# Tuning a nanobody against 6-carboxy-5,6,7,8-tetrahydropterin synthase

The target, from an Acidobacteriota bacterium: MPPEFRVRVEARFEAAHFLREYRGISEPLHGHSYKVEAELAARGGGVDGDAIAVDFVSAKRKLELLAKRLDYGCINDVAPFTEINPSAENIAEWFARELQQAVDDENAVVTAVTVWEGPVNSVTYTP

The starting nanobody: QVQLQESGGGLEQAGDSLRLSCAASGLTLRVIAAGWFRQAPGKEREFVAYIIVDNDKTYYTNSVKGRFTISRDNAKNTVYLQMNSLKPEDTAVYYCARKVLLDDDDPYDTTRYWGQGTQVTVSS

A model of the two together, with the target as the first chain:
């Protein structure tokens, strides 16, 4: 089997959110400093003819563009979070799906997304 | 060149009030949001408050909600943070920022300018 390389890129954003009916209580609107980190690998592993597994400059730019959709806003106003709670779990899954779509033509697979709310609390989603 | 200059920091006692100001100069790009951040020693910079220029909606981190108020004066190109009921936990360097649009045709083509910071110290 070819060696597997994991490429890691990150982006930061600040956004407000609230969870609807979380544990029986809807929380008041509040904001966090978020960090999102994505891990990607080449489909089938290994590297291409230029010794690159995943183009991390392209992947990072695409991750940053996704982060900018949430930045300086209220996440509850951005679909699908108009309908589902913008928990760290749901935000991580959203980043993973959207980034995968953005990199589908680059022979890359999103293997994990981690979202931090503040400096210490995080959730990792593995597709 | 864009310069953001914070002012109004200082040493206060718990329960006091303080107003920070952030004046911008040399900024010709369209400002779409403005905000305040803070960094305590040994901690990461955290969001405190921001205001959206188009509709004046405001957002706050949970620990300051109800105590701090962000506002702006467009004529003076200045953003304020009114800090009431100060606590020792509010001790930090406070930075202002502006989110600006780089391309009028792409609402997500943005960047941030940062100020130099102003120290706020709250003693018990």

The site on the synthase includes an aromatic side chain, Tyr72, the acidic Glu14 and Asp71, and accessible backbone around Ala16, Gly31 and Gly73. The binder meets it with its three variable loops (CDRs) and part of its framework. Numbering runs sequentially along each chain, not by an antibody scheme.

All structures here are modelled, and every effect on binding is predicted from them, not measured. Each round alters the parent, meaning the best design so far.

## CDR3 and its neighbours around target Tyr72

Q: Binder Arg112, in CDR3, forms salt bridges with target Glu14 and Asp71 and rests against Tyr72. What follows from changing Arg112 to Leu?

A: The variant comes out behind in the prediction, with no reliable placement on the target. Leucine probably offers too little to the polar groups here.

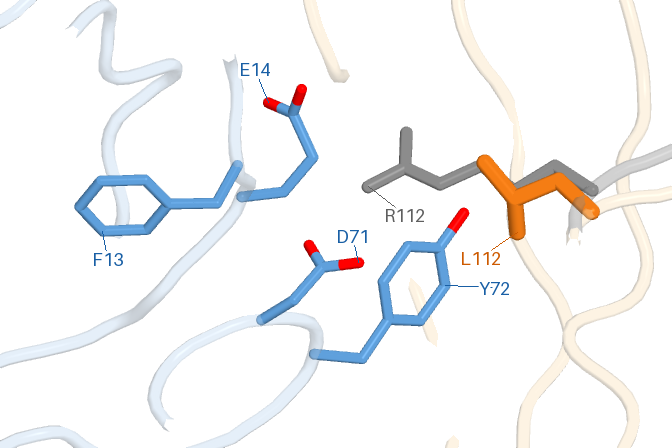
Arg112 to Leu near target Glu14, Asp71 and Tyr72, with the old side chain gray, the new one orange and target residues blue. Only one of the repeated predictions is pictured each time, with dashes for its possible hydrogen bonds; the discussion ignores those that don't recur across predictions.

Q: Binder Ala33, in CDR1, also lies against target Tyr72. What about Ala33 to Ile together with Arg112 to Lys?

A: The pair is inferior by the score, and its pose is uncertain. Lysine keeps the positive charge, so its different shape or the bulk of isoleucine may be responsible.

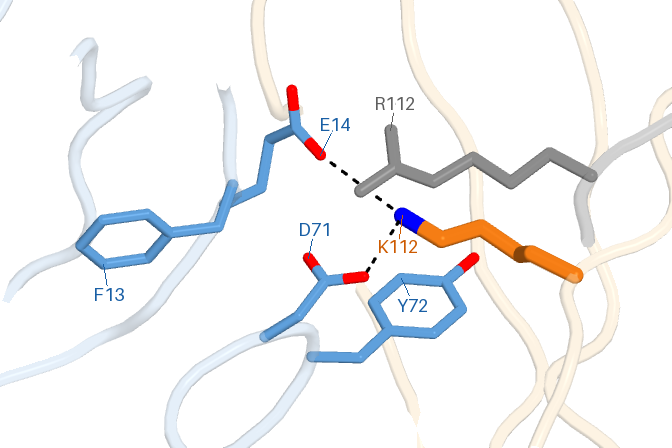
Arg112 to Lys beside target Glu14, Asp71 and Tyr72.

Q: Binder Tyr50, in CDR2, contacts target Ala15, Tyr72 and Gly73 and hydrogen-bonds to the backbone of Ala16 and Gly73. Tyr108, in CDR3, touches target Arg69. How do Tyr50 to Met and Tyr108 to Trp fare?

A: They fall behind the parent, leaving no dependable model of the contacts. Methionine lacks tyrosine's ring and hydroxyl, a plausible cost, though tryptophan could contribute.

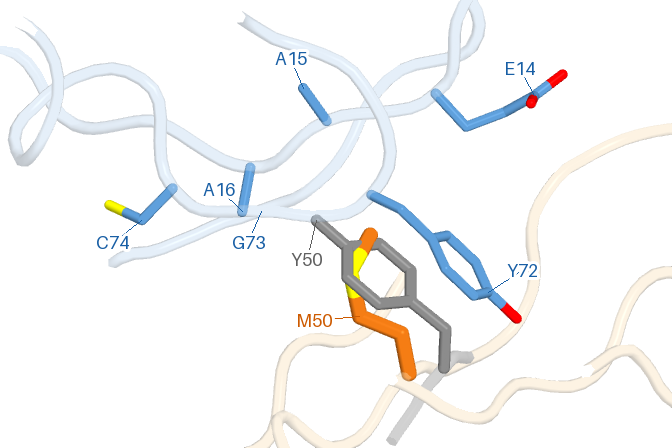
Tyr50 to Met among target Ala15, Ala16, Tyr72 and Gly73.

Q: Binder Ala97, at the base of CDR3, only grazes target Tyr72. What does Ala97 to Ile do?

A: By the score it is inferior, and the complex is poorly defined. There may be no room for a branched side chain.

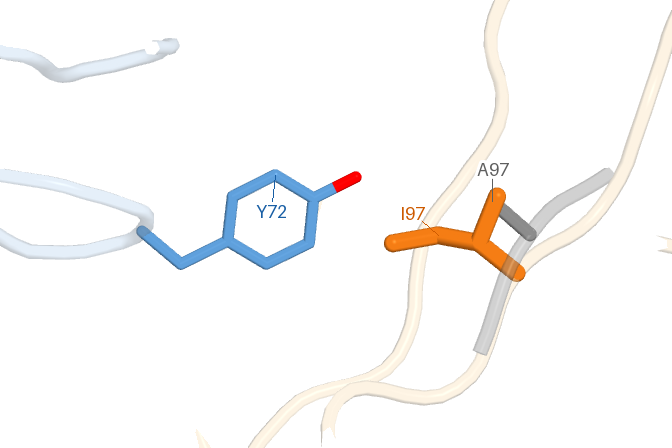
Ala97 to Ile next to target Tyr72.

Q: Binder Lys99, in CDR3, hydrogen-bonds to the backbone of target Asp71 and lies along Tyr72. What happens with Lys99 to Glu, plus Tyr108 to Gln at the contact with target Arg69?

A: The prediction puts this variant far behind, without a trustworthy pose. An acid near target Asp71 would likely be repelled, and losing the ring at 108 may add to the damage.

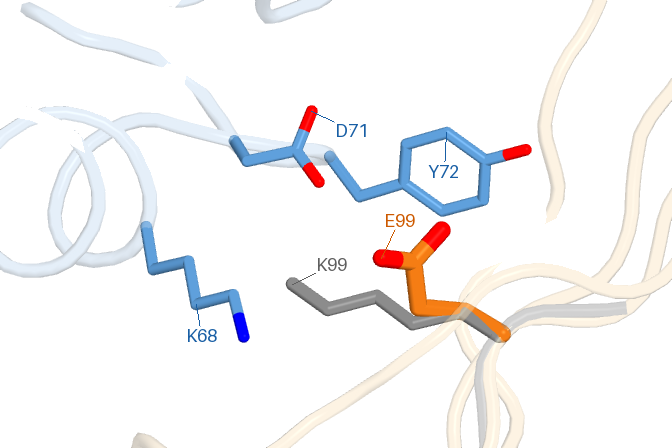
Lys99 to Glu, laid onto the parent's pose, near target Lys68, Asp71 and Tyr72.

Q: Binder Asp56, in CDR2, has no lasting target contact, while Arg112 still bridges the two target acids. What comes of Asp56 to Gly with Arg112 to Gln?

A: This design is superior by the score and becomes the parent. Gln112 both touches and hydrogen-bonds to target Tyr72, and binder Tyr50 gains contact with target Glu14. A neutral polar group apparently can stand in for the salt bridges, although Gly56 may share the credit.

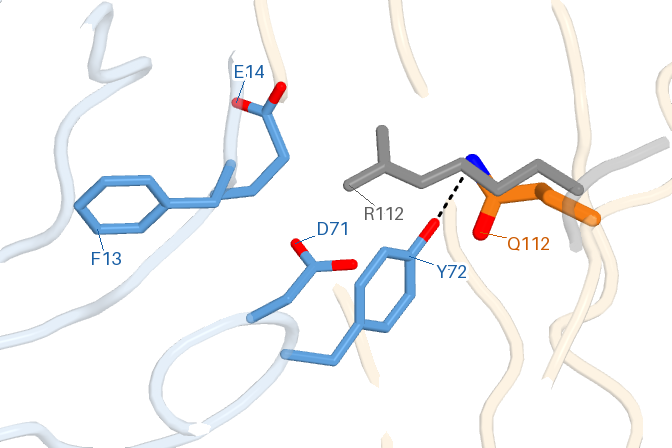
Arg112 to Gln with target Glu14, Asp71 and Tyr72.

## The CDR1 and CDR2 face

Q: Binder Gly35, in CDR1, sits at the edge of contact with target Tyr72. How does Gly35 to Asn compare?

A: It comes out far behind, and no convincing arrangement emerges. Having no side chain here probably leaves space that the target's ring needs.

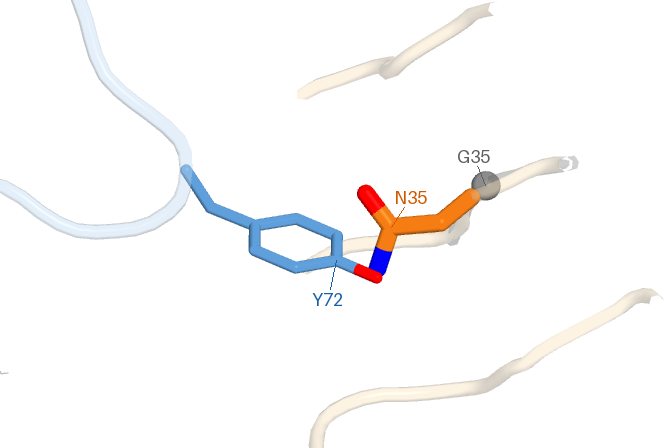
Gly35 to Asn, laid onto the parent's pose, beside target Tyr72.

Q: Binder Ala34, in CDR1, brushes target Tyr72, and Ile52, in CDR2, sits against it. What is the effect of Ala34 to Leu with Ile52 to Leu?

A: The result is inferior by the score. Leu52 keeps the ring contact, Leu34 makes no consistent contact, and binder Lys99 loses its hydrogen bond to the target's Asp71 backbone. Either substitution might disturb the neighbouring loops.

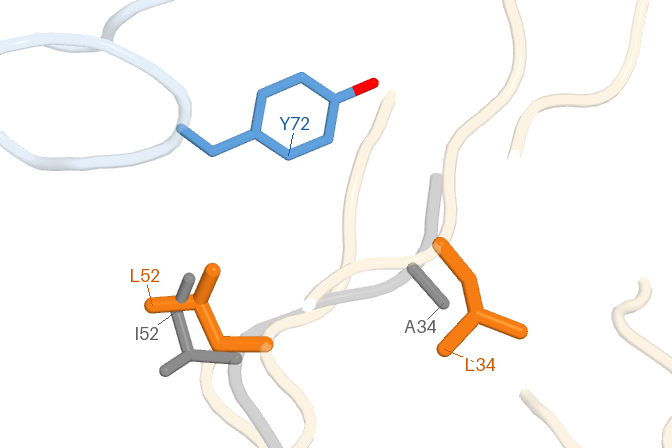
Ile52 to Leu and Ala34 to Leu around target Tyr72.

Q: Binder Tyr50 now touches target Glu14 as well as its original partners. What does Tyr50 to Met do alone?

A: It trails the parent in the prediction and cannot be placed with confidence. The isolated change suggests that a flexible hydrophobic chain cannot replace tyrosine's ring and hydrogen bonds.

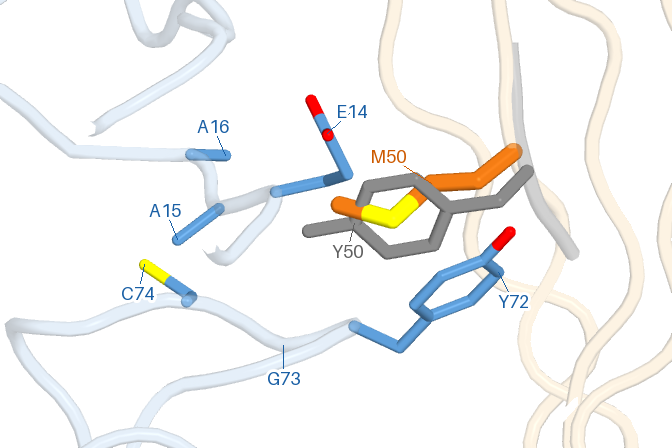
Tyr50 to Met near target Glu14, Ala15, Ala16, Tyr72 and Gly73.

Q: Binder Tyr50 holds those same contacts, and Tyr108 leans on target Lys68 and Arg69. What about Tyr50 to Asn with Tyr108 to Glu?

A: This pair is far inferior by the score, with its pose unresolved. Asparagine may be too short to reach the target backbone, and any attraction between Glu108 and the target's basic residues seems not to compensate for two lost rings.

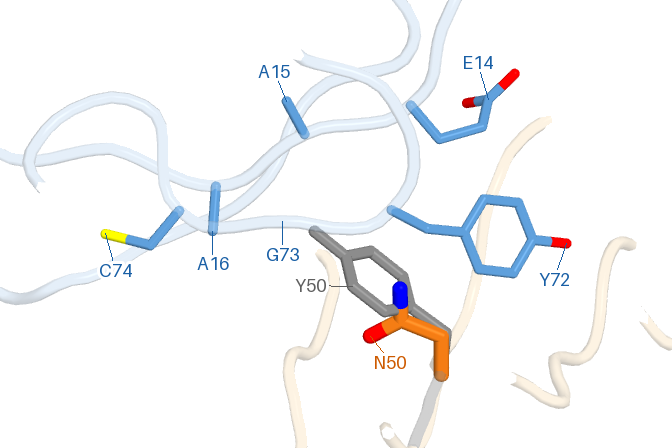
Tyr50 to Asn, laid onto the parent's pose, among target Ala15, Ala16, Tyr72 and Gly73.

Q: Binder Ile52 contacts target Tyr72, whereas Thr111, in CDR3, has no regular partner. Where do Ile52 to Gln and Thr111 to Lys lead?

A: The variant comes out far ahead, and both substitutions are carried forward. Gln52 hydrogen-bonds to the backbone of target Tyr72, while Lys111 finds no steady contact. The pose shifts: binder Phe47 trades target Glu14 and His32 for Ala16 and His30, binder Tyr50 bonds to the target's Ala15 backbone, and binder Glu44 loses its salt bridge with target Arg12. The new backbone bonds are a plausible explanation, but neither substitution is tested alone.

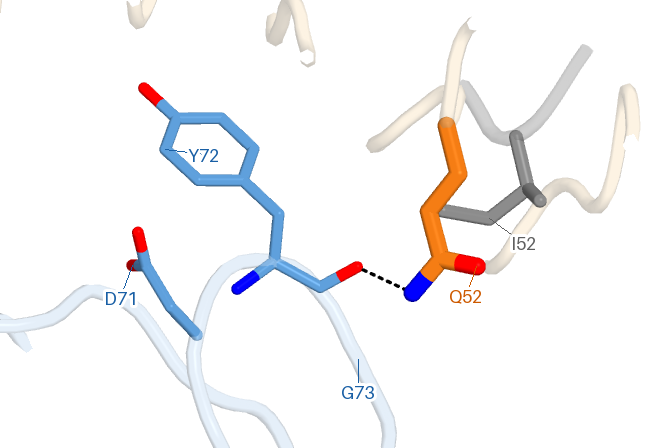
Ile52 to Gln beside target Asp71, Tyr72 and Gly73.

## Target Asp71, Tyr72 and the adjoining helix

Q: In this parent, binder Lys99 forms a salt bridge with target Asp71 and flanks Tyr72. What follows from Lys99 to Ala?

A: The design drops far behind in the prediction and has no well-defined pose. Alanine supplies neither the charge nor the long chain, and both probably matter.

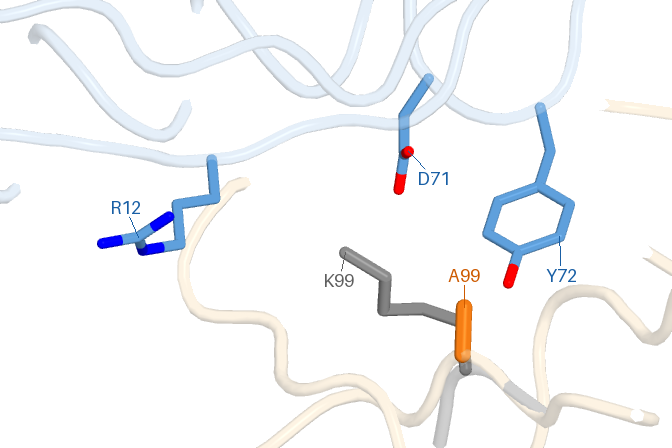
Lys99 to Ala, laid onto the parent's pose, with target Arg12, Asp71 and Tyr72.

Q: Binder Ala34 still only skims target Tyr72. How does Ala34 to Lys fare?

A: It is far inferior by the score. Lys34 hardly reaches the ring either, but the pose shifts, reversing the recent contact changes at binder Glu44, Phe47 and Tyr50. This position usually faces a nanobody's core, so a larger residue may distort the binding face from within.

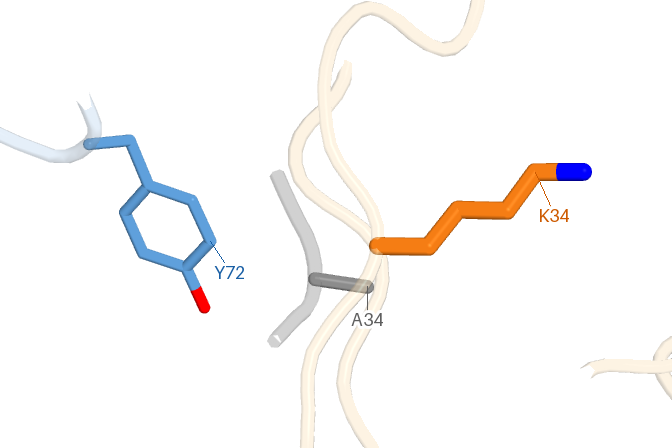
Ala34 to Lys near target Tyr72.

Q: Binder Tyr59, in CDR2, covers target Gly73 and Cys74, and Tyr108 now lies on the target helix at Arg61 and Leu65. What happens with Tyr59 to Arg and Tyr108 to Ile?

A: Together they land far behind the parent, with no credible placement. Broad rings may suit these patches better, though the two losses cannot be separated.

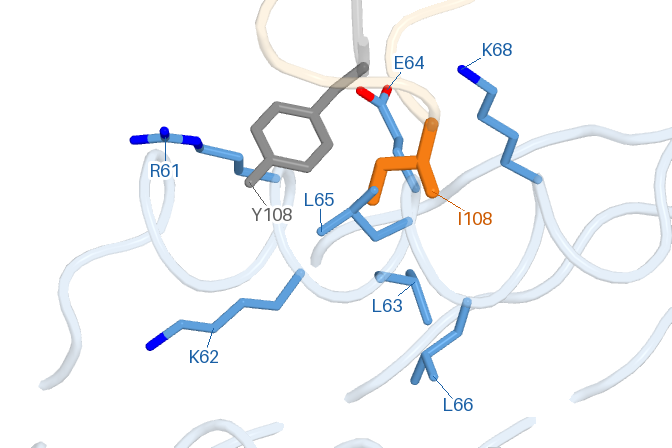
Tyr108 to Ile, laid onto the parent's pose, by target Arg61, Leu65 and Lys68.

## Loop positions at the rim

Q: Binder Asp106, in CDR3, makes no persistent contact with the target. What does Asp106 to Gln do?

A: It comes out ahead in the prediction and joins the parent. Gln106 has no stable partner either, so the contacts do not explain the gain.

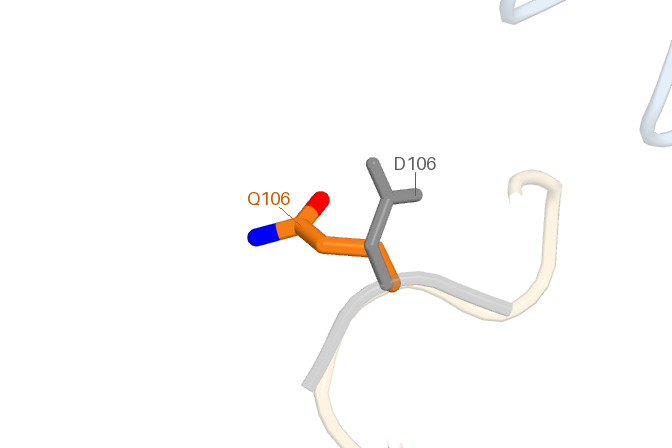
Asp106 to Gln, with no target residue close enough to draw.

Q: Binder Asp54, in CDR2, likewise lacks a steady partner. What about Asp54 to Glu?

A: The two designs are about level by the score, and the parent stays. Glu54 keeps the charge and gains no contact, which probably explains the small effect.

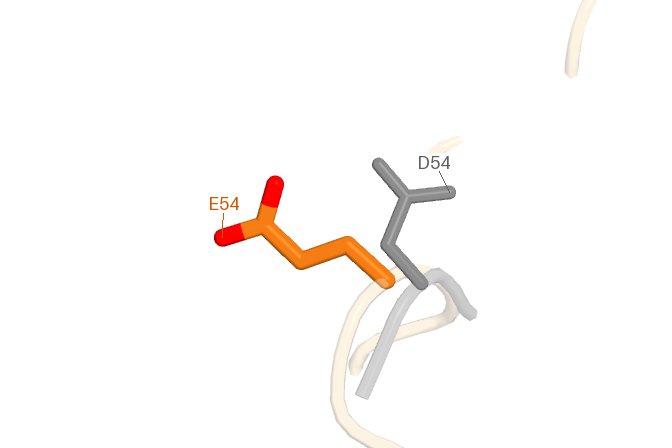
Asp54 to Glu, with no target residue near enough to show.

## The whole interface

The best design carries Ile52 to Gln, Asp56 to Gly, Asp106 to Gln, Thr111 to Lys and Arg112 to Gln, and it is far ahead of the start in the prediction.

Its sequence: QVQLQESGGGLEQAGDSLRLSCAASGLTLRVIAAGWFRQAPGKEREFVAYIQVDNGKTYYTNSVKGRFTISRDNAKNTVYLQMNSLKPEDTAVYYCARKVLLDDDQPYDTKQYWGQGTQVTVSS

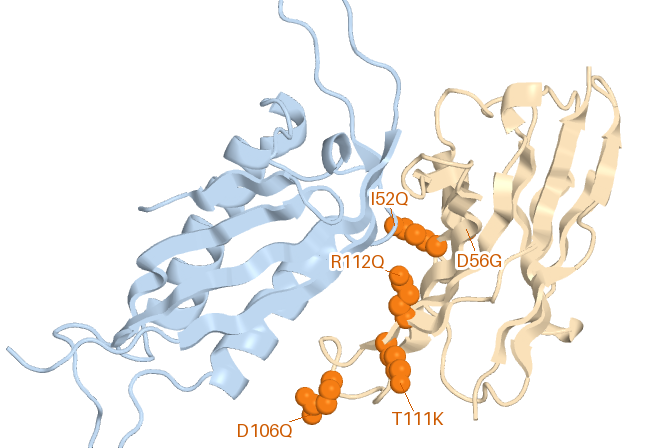
The final complex, with the target pale blue, the binder pale orange and the side chains that differ from the start as orange spheres.

The predictions favor a binder that surrounds target Tyr72 and satisfies the polar groups beside it. Binder Ala33, Phe37, Tyr50, Lys99 and Gln112 all touch that residue. Single substitutions support tyrosine at 50, which also bonds to target backbone, and a long, positive side chain at 99, opposite target Asp71. Glutamine appears to suit 52 and 112, bonding to target Tyr72 and, from 112, Glu14, although each arrives with a second substitution.

Farther out, paired substitutions suggest keeping tyrosine at binder 59 and 108, and glutamine is preferred to aspartate at 106. The predictions argue against enlarging binder Ala34, Gly35, Ala97 and possibly Ala33, putting leucine at 112, or giving up Tyr50 or Lys99.